A nanobody against a bacterial TfoX N-terminal domain

A phenylalanine set in a loop marks this site on a bacterial TfoX N-terminal domain-containing protein, with methionines and basic residues lining the rest. All structures and binding effects described here were predicted by computation, not measured.

Target sequence: MAYSEDIATHIRQALAHLPDVEEKKMFGGLAFMVNNKMCMTANANRMMCRIDPALHEEALQREGCTTVVMKGREYRGYVYIHADSLKTPADFDYWVSLAVDFNEKIKDA

Starting nanobody: QVQLQESGGGLVQAGGSLRLSCAASGRTISDYDMGWFRQAPGTEREFVAAIEADDGATYYADSVKGRFTISIDKAKNTVYLQMNSLKPEDTAVYYCAARDAEDLDNFKYYWGQGTQVTVSS

Numbering runs sequentially along each chain and follows no antibody scheme. Initially, nanobody Asp33, Phe37, Ala50 and Tyr109 surrounded target Phe27, while CDR3 reached the target's methionines, Lys71 and Arg73. Each variant was built on and compared with the incumbent, the best design up to that point. All edited residues belong to the nanobody.

(1) D54Y+D100F replaced a CDR2 aspartate that touched target Met70 and hydrogen-bonded to the Lys71 backbone, and a CDR3 aspartate salt-bridged to Lys71. The pair was predicted to be severely detrimental. No reliable binding pose emerged. Removing two acids near a lysine may have been responsible, but their effects could not be separated.

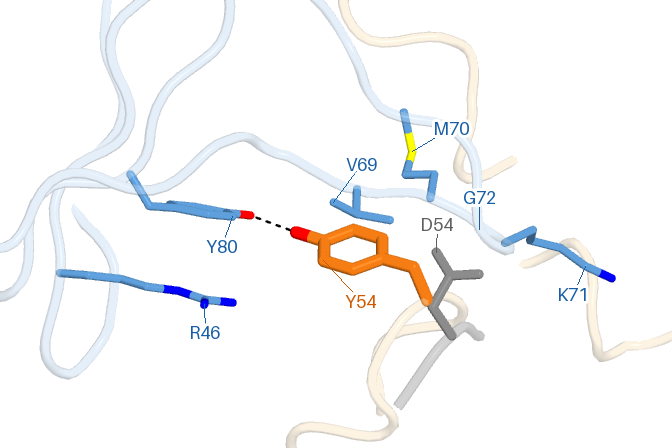
Close-up of D54Y near target Met70 and Lys71, with the old side chain gray, the new one orange and target residues blue. These views use one predicted model apiece and draw its polar contacts as dashes; the discussion ignores those that don't recur across predictions.

(2) Y109I replaced a CDR3 tyrosine that lay against target Phe27 and hydrogen-bonded to the Lys25 backbone. Binding probably persisted unchanged. Isoleucine kept only the Phe27 contact, suggesting that the hydrogen bond was dispensable. Nanobody Asp31 took over the Lys71 salt bridge from Asp100.

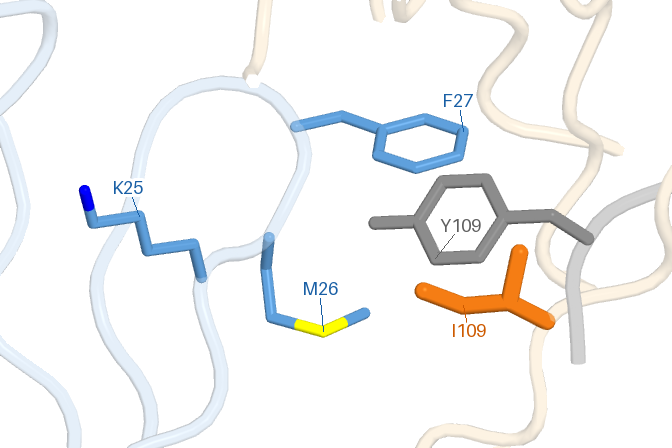
Y109I beside target Lys25, Met26 and Phe27.

(3) E52Y altered a CDR2 glutamate that only grazed target Phe27. Following the edit, predicted binding was reduced. Tyrosine packed against Phe27 and Gly28 and hydrogen-bonded to the Phe27 backbone, while nanobody Asp54 lost its bond to the Lys71 backbone. The added contacts did not explain the decline.

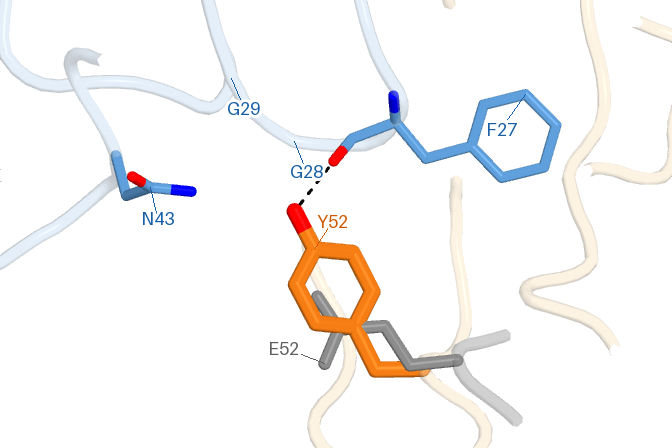
E52Y beside target Phe27 and Gly28.

(4) A50M enlarged a CDR2 alanine in contact with target Phe27. Swapped into the incumbent, it impaired modelled binding. Methionine still met Phe27, but nanobody Tyr59 left Gly28, and both Asp31 and Asp100 lost contacts with Lys71. The extra bulk may have shifted how the target was seated.

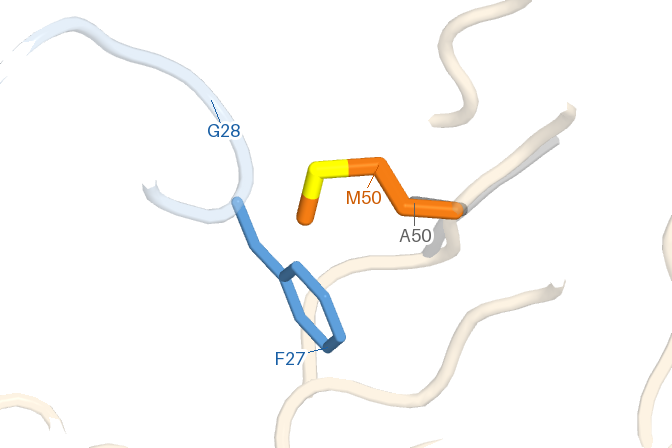
A50M with target Phe27 and Gly28.

(5) Y109L again replaced the tyrosine touching target Phe27 and the Lys25 backbone. Predicted engagement was comparable to the incumbent's. Like isoleucine, leucine retained the Phe27 contact without the hydrogen bond, so a sizeable nonpolar side chain seemed sufficient.

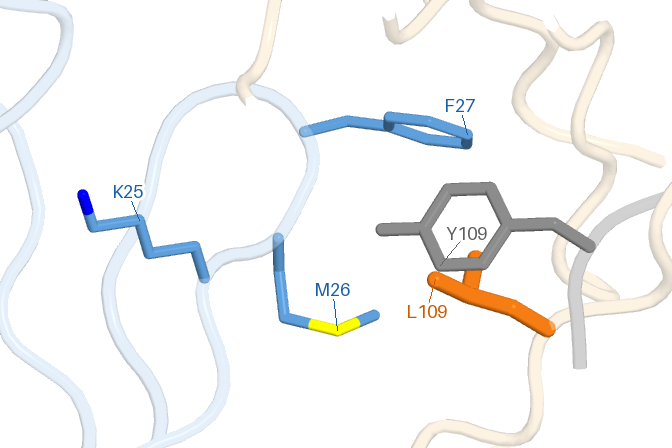
Y109L with target Lys25, Met26 and Phe27.

(6) R99E reversed the charge of a CDR3 arginine that brushed target Met26 and Phe27. The edit was predicted to be beneficial, and the variant became the incumbent. Glutamate packed against both residues and hydrogen-bonded to the Phe27 backbone. Nanobody Asp105 also gained a salt bridge to target Arg50, although Glu102 loosened from Tyr75. A carboxylate can accept a hydrogen bond from a backbone amide, which arginine's side chain cannot, and this plausibly anchored the loop.

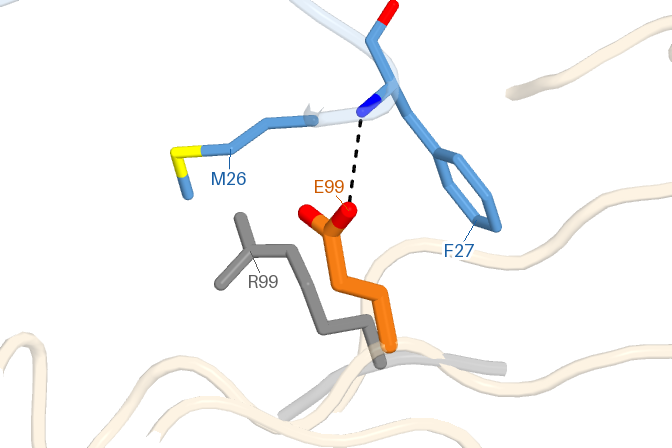
R99E beside target Met26 and Phe27.

(7) S30R+D105L changed a CDR1 serine at the fringe of target Lys71 and a CDR3 aspartate that touched Lys37, hydrogen-bonded to the Met38 backbone and paired with Arg50. Binding probably deteriorated sharply. Arginine found no stable partner, and leucine made only glancing contacts. Losing the aspartate's polar network was a likely cause, though neither edit was tested alone.

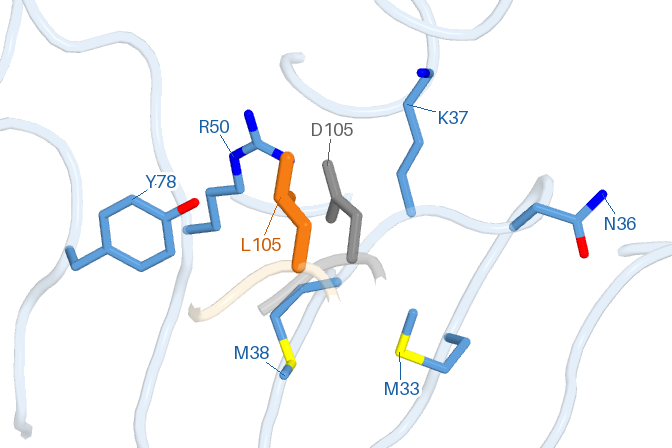
D105L among target Lys37, Met38, Arg50 and Tyr78.

(8) Y32L+D105E replaced a CDR1 tyrosine that grazed target Lys71 and lengthened the acid engaging Lys37, Met38 and Arg50. Following these edits, predicted binding was reduced. Leucine made no lasting contact. Glutamate kept the Arg50 salt bridge and touched Met38, but lost the backbone hydrogen bond. Aspartate's shorter reach may have fitted better, although Y32L could also have contributed.

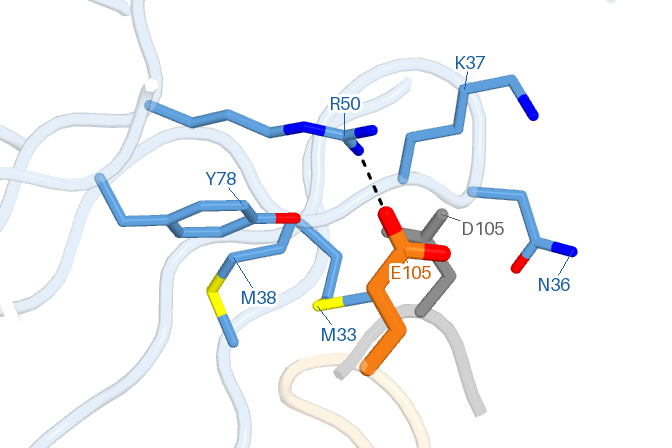
D105E among target Lys37, Met38 and Arg50.

(9) Y32Q+E102Y altered the same tyrosine near target Lys71 and a CDR3 glutamate in light contact with Tyr75. Introduced into the incumbent, the pair impaired modelled binding. Glutamine remained peripheral, while the new tyrosine packed against and hydrogen-bonded to target Arg73. Removing an acid from this basic neighborhood may have mattered, as may the loss of Tyr32.

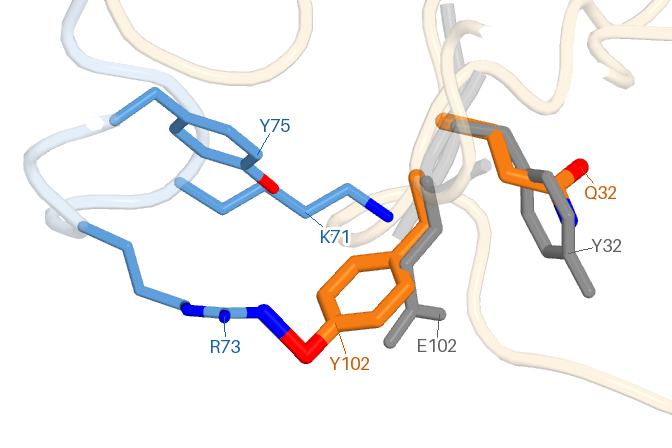
E102Y and Y32Q near target Lys71, Arg73 and Tyr75.

(10) Y59N shortened a CDR2 tyrosine resting on target Ala2 and Gly28. Predicted engagement was comparable to the incumbent's, and the edit was not kept. Asparagine touched only Ala2, implying that the Gly28 contact contributed little.

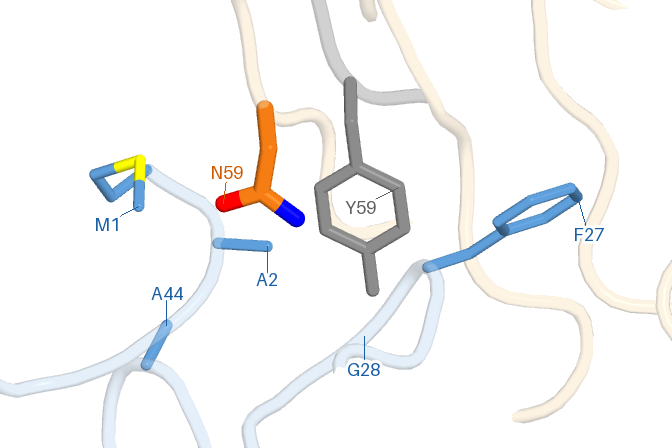
Y59N near target Ala2 and Gly28.

(11) E99D shortened the glutamate that packed against target Met26 and Phe27 and bonded to the Phe27 backbone. It was predicted to be strongly detrimental. Aspartate still touched Phe27 but lost both Met26 and the hydrogen bond. Since the charge was unchanged, glutamate's extra methylene apparently supplied necessary reach.

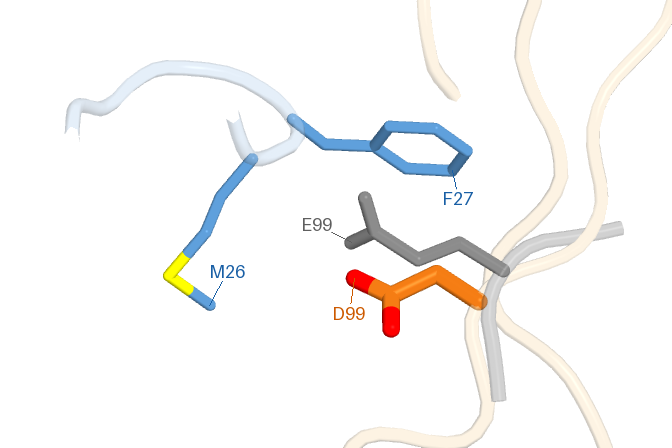
E99D with target Met26 and Phe27.

(12) F107W enlarged a CDR3 ring lying against target Lys24, Met26, Ala31 and Met38. Binding probably improved, and this variant became the incumbent. Tryptophan kept those contacts and added Met33, while nanobody Leu104 gained target Tyr75. The indole likely covered this largely nonpolar patch more fully than phenylalanine had.

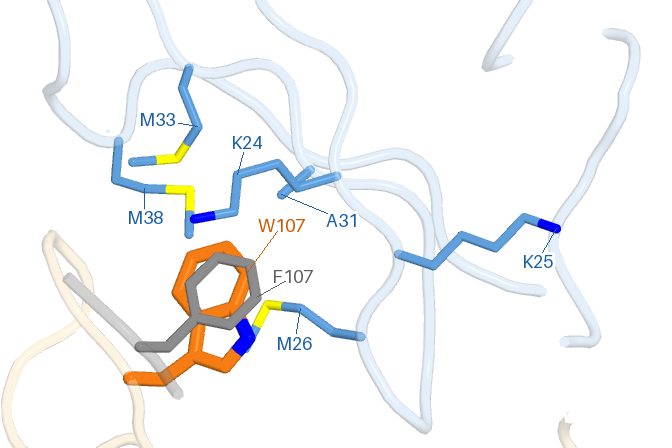
F107W among target Lys24, Met26, Ala31, Met33 and Met38.

(13) D100L removed the aspartate salt-bridged to target Lys71. Following the edit, predicted binding was greatly reduced. Leucine scarcely reached the lysine, and nanobody Glu102 lost its bonds to Arg73 and Tyr75. Together with variant 1, this suggested that an acid here helped secure the target's basic loop.

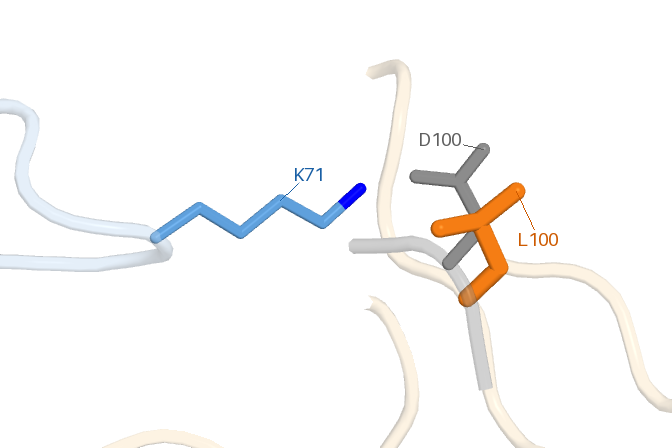
D100L beside target Lys71.

(14) W107D replaced the tryptophan spanning target Lys24, Met26, Ala31, Met33 and Met38. Swapped into the incumbent, it severely impaired modelled binding. No dependable pose was found, presumably because a small, charged side chain was poorly suited to the methionine-rich surface.

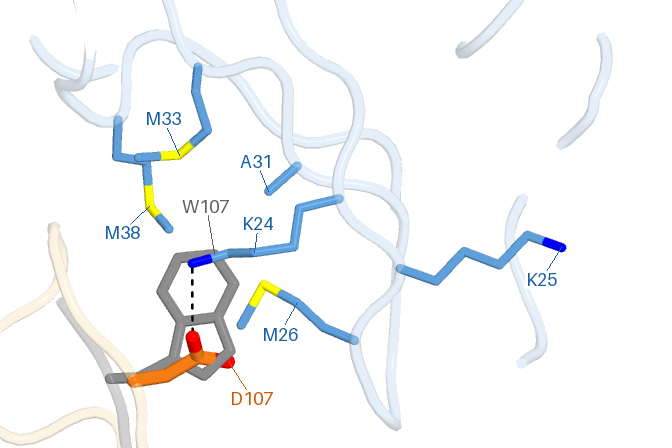
W107D near target Lys24, Met26, Met33 and Met38.

(15) L104T+W107L changed that tryptophan along with a CDR3 leucine touching target Met38, Met70, Tyr75 and Tyr78. Predicted engagement improved, making this variant the incumbent. Threonine packed against Met38 and Tyr78 and hydrogen-bonded to the latter, while Leu107 touched only Met26. Nanobody Asp105 gained a salt bridge to Lys37, and Asp31 and Asp54 lost bonds to the Lys71 backbone. New polar contacts may have outweighed the lost packing, but neither edit could be credited alone.

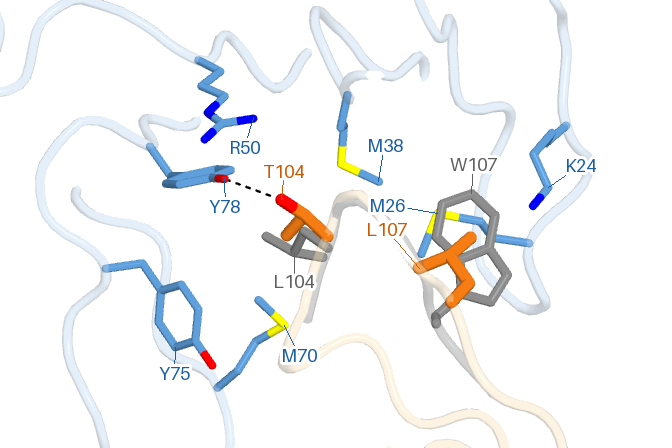
L104T and W107L with target Met26, Met38, Met70 and Tyr78.

(16) D54I replaced an aspartate that by then only skimmed target Val69, Met70 and Lys71. It was predicted to be inconsequential and was not retained. Isoleucine packed against Val69, apparently an exchange of little value at the interface edge.

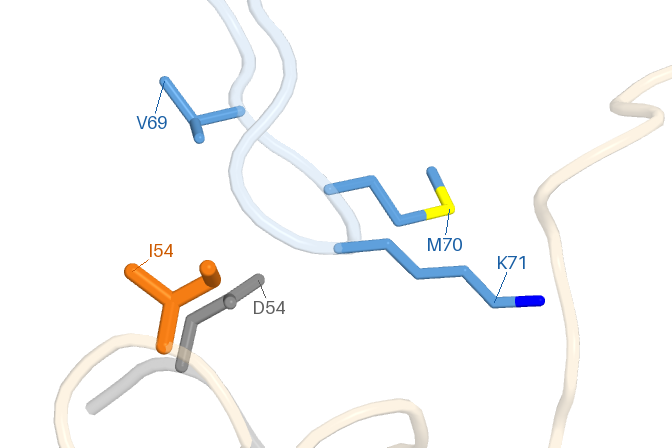
D54I near target Val69, Met70 and Lys71.

(17) T104I replaced the threonine that touched target Met38 and hydrogen-bonded to Tyr78. Binding probably deteriorated. Isoleucine packed against both residues but could not form the hydrogen bond, and the nanobody's Glu102 and Asp105 lost their salt bridges to Arg73 and Lys37, respectively. Both side chains are β-branched, so threonine's hydroxyl or smaller size likely made the difference.

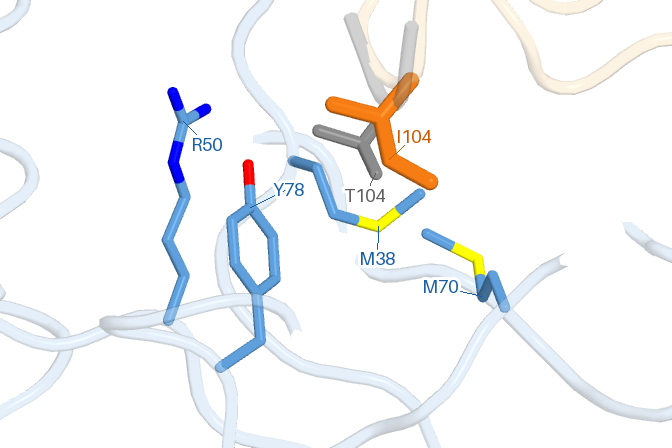
T104I among target Met38, Arg50, Met70 and Tyr78.

The best design was variant 15, which differed from the start by R99E+L104T+F107L. It was predicted to bind far better than the starting nanobody, with a confidently modelled interface.

Final nanobody: QVQLQESGGGLVQAGGSLRLSCAASGRTISDYDMGWFRQAPGTEREFVAAIEADDGATYYADSVKGRFTISIDKAKNTVYLQMNSLKPEDTAVYYCAAEDAEDTDNLKYYWGQGTQVTVSS

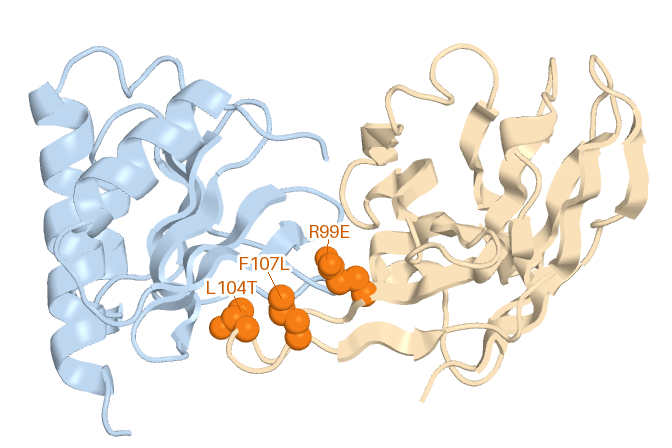
The final complex, with the target pale blue, the nanobody pale orange and side chains that differ from the start shown as orange spheres.

Overall, the predictions favored enclosing target Phe27 with nanobody Asp33, Phe37, Ala50, Ala97 and Tyr109, while Glu99 reached its backbone. They favored CDR3 acids facing the target's basic residues: Asp100 at Lys71 and, on less direct evidence, Glu102 at Lys71 and Arg73 and Asp105 at Lys37 and Arg50. Threonine was preferred to isoleucine at position 104, beside target Tyr78. Position 107 called for a hydrophobic side chain against target Met26, with tryptophan favored alongside Leu104 and leucine working alongside Thr104. Positions 54, 59 and 109 tolerated the single substitutions tried. The predictions argued against added bulk at 50 or 52, a shorter acid at 99, a hydrophobic residue at 100 and an acid at 107.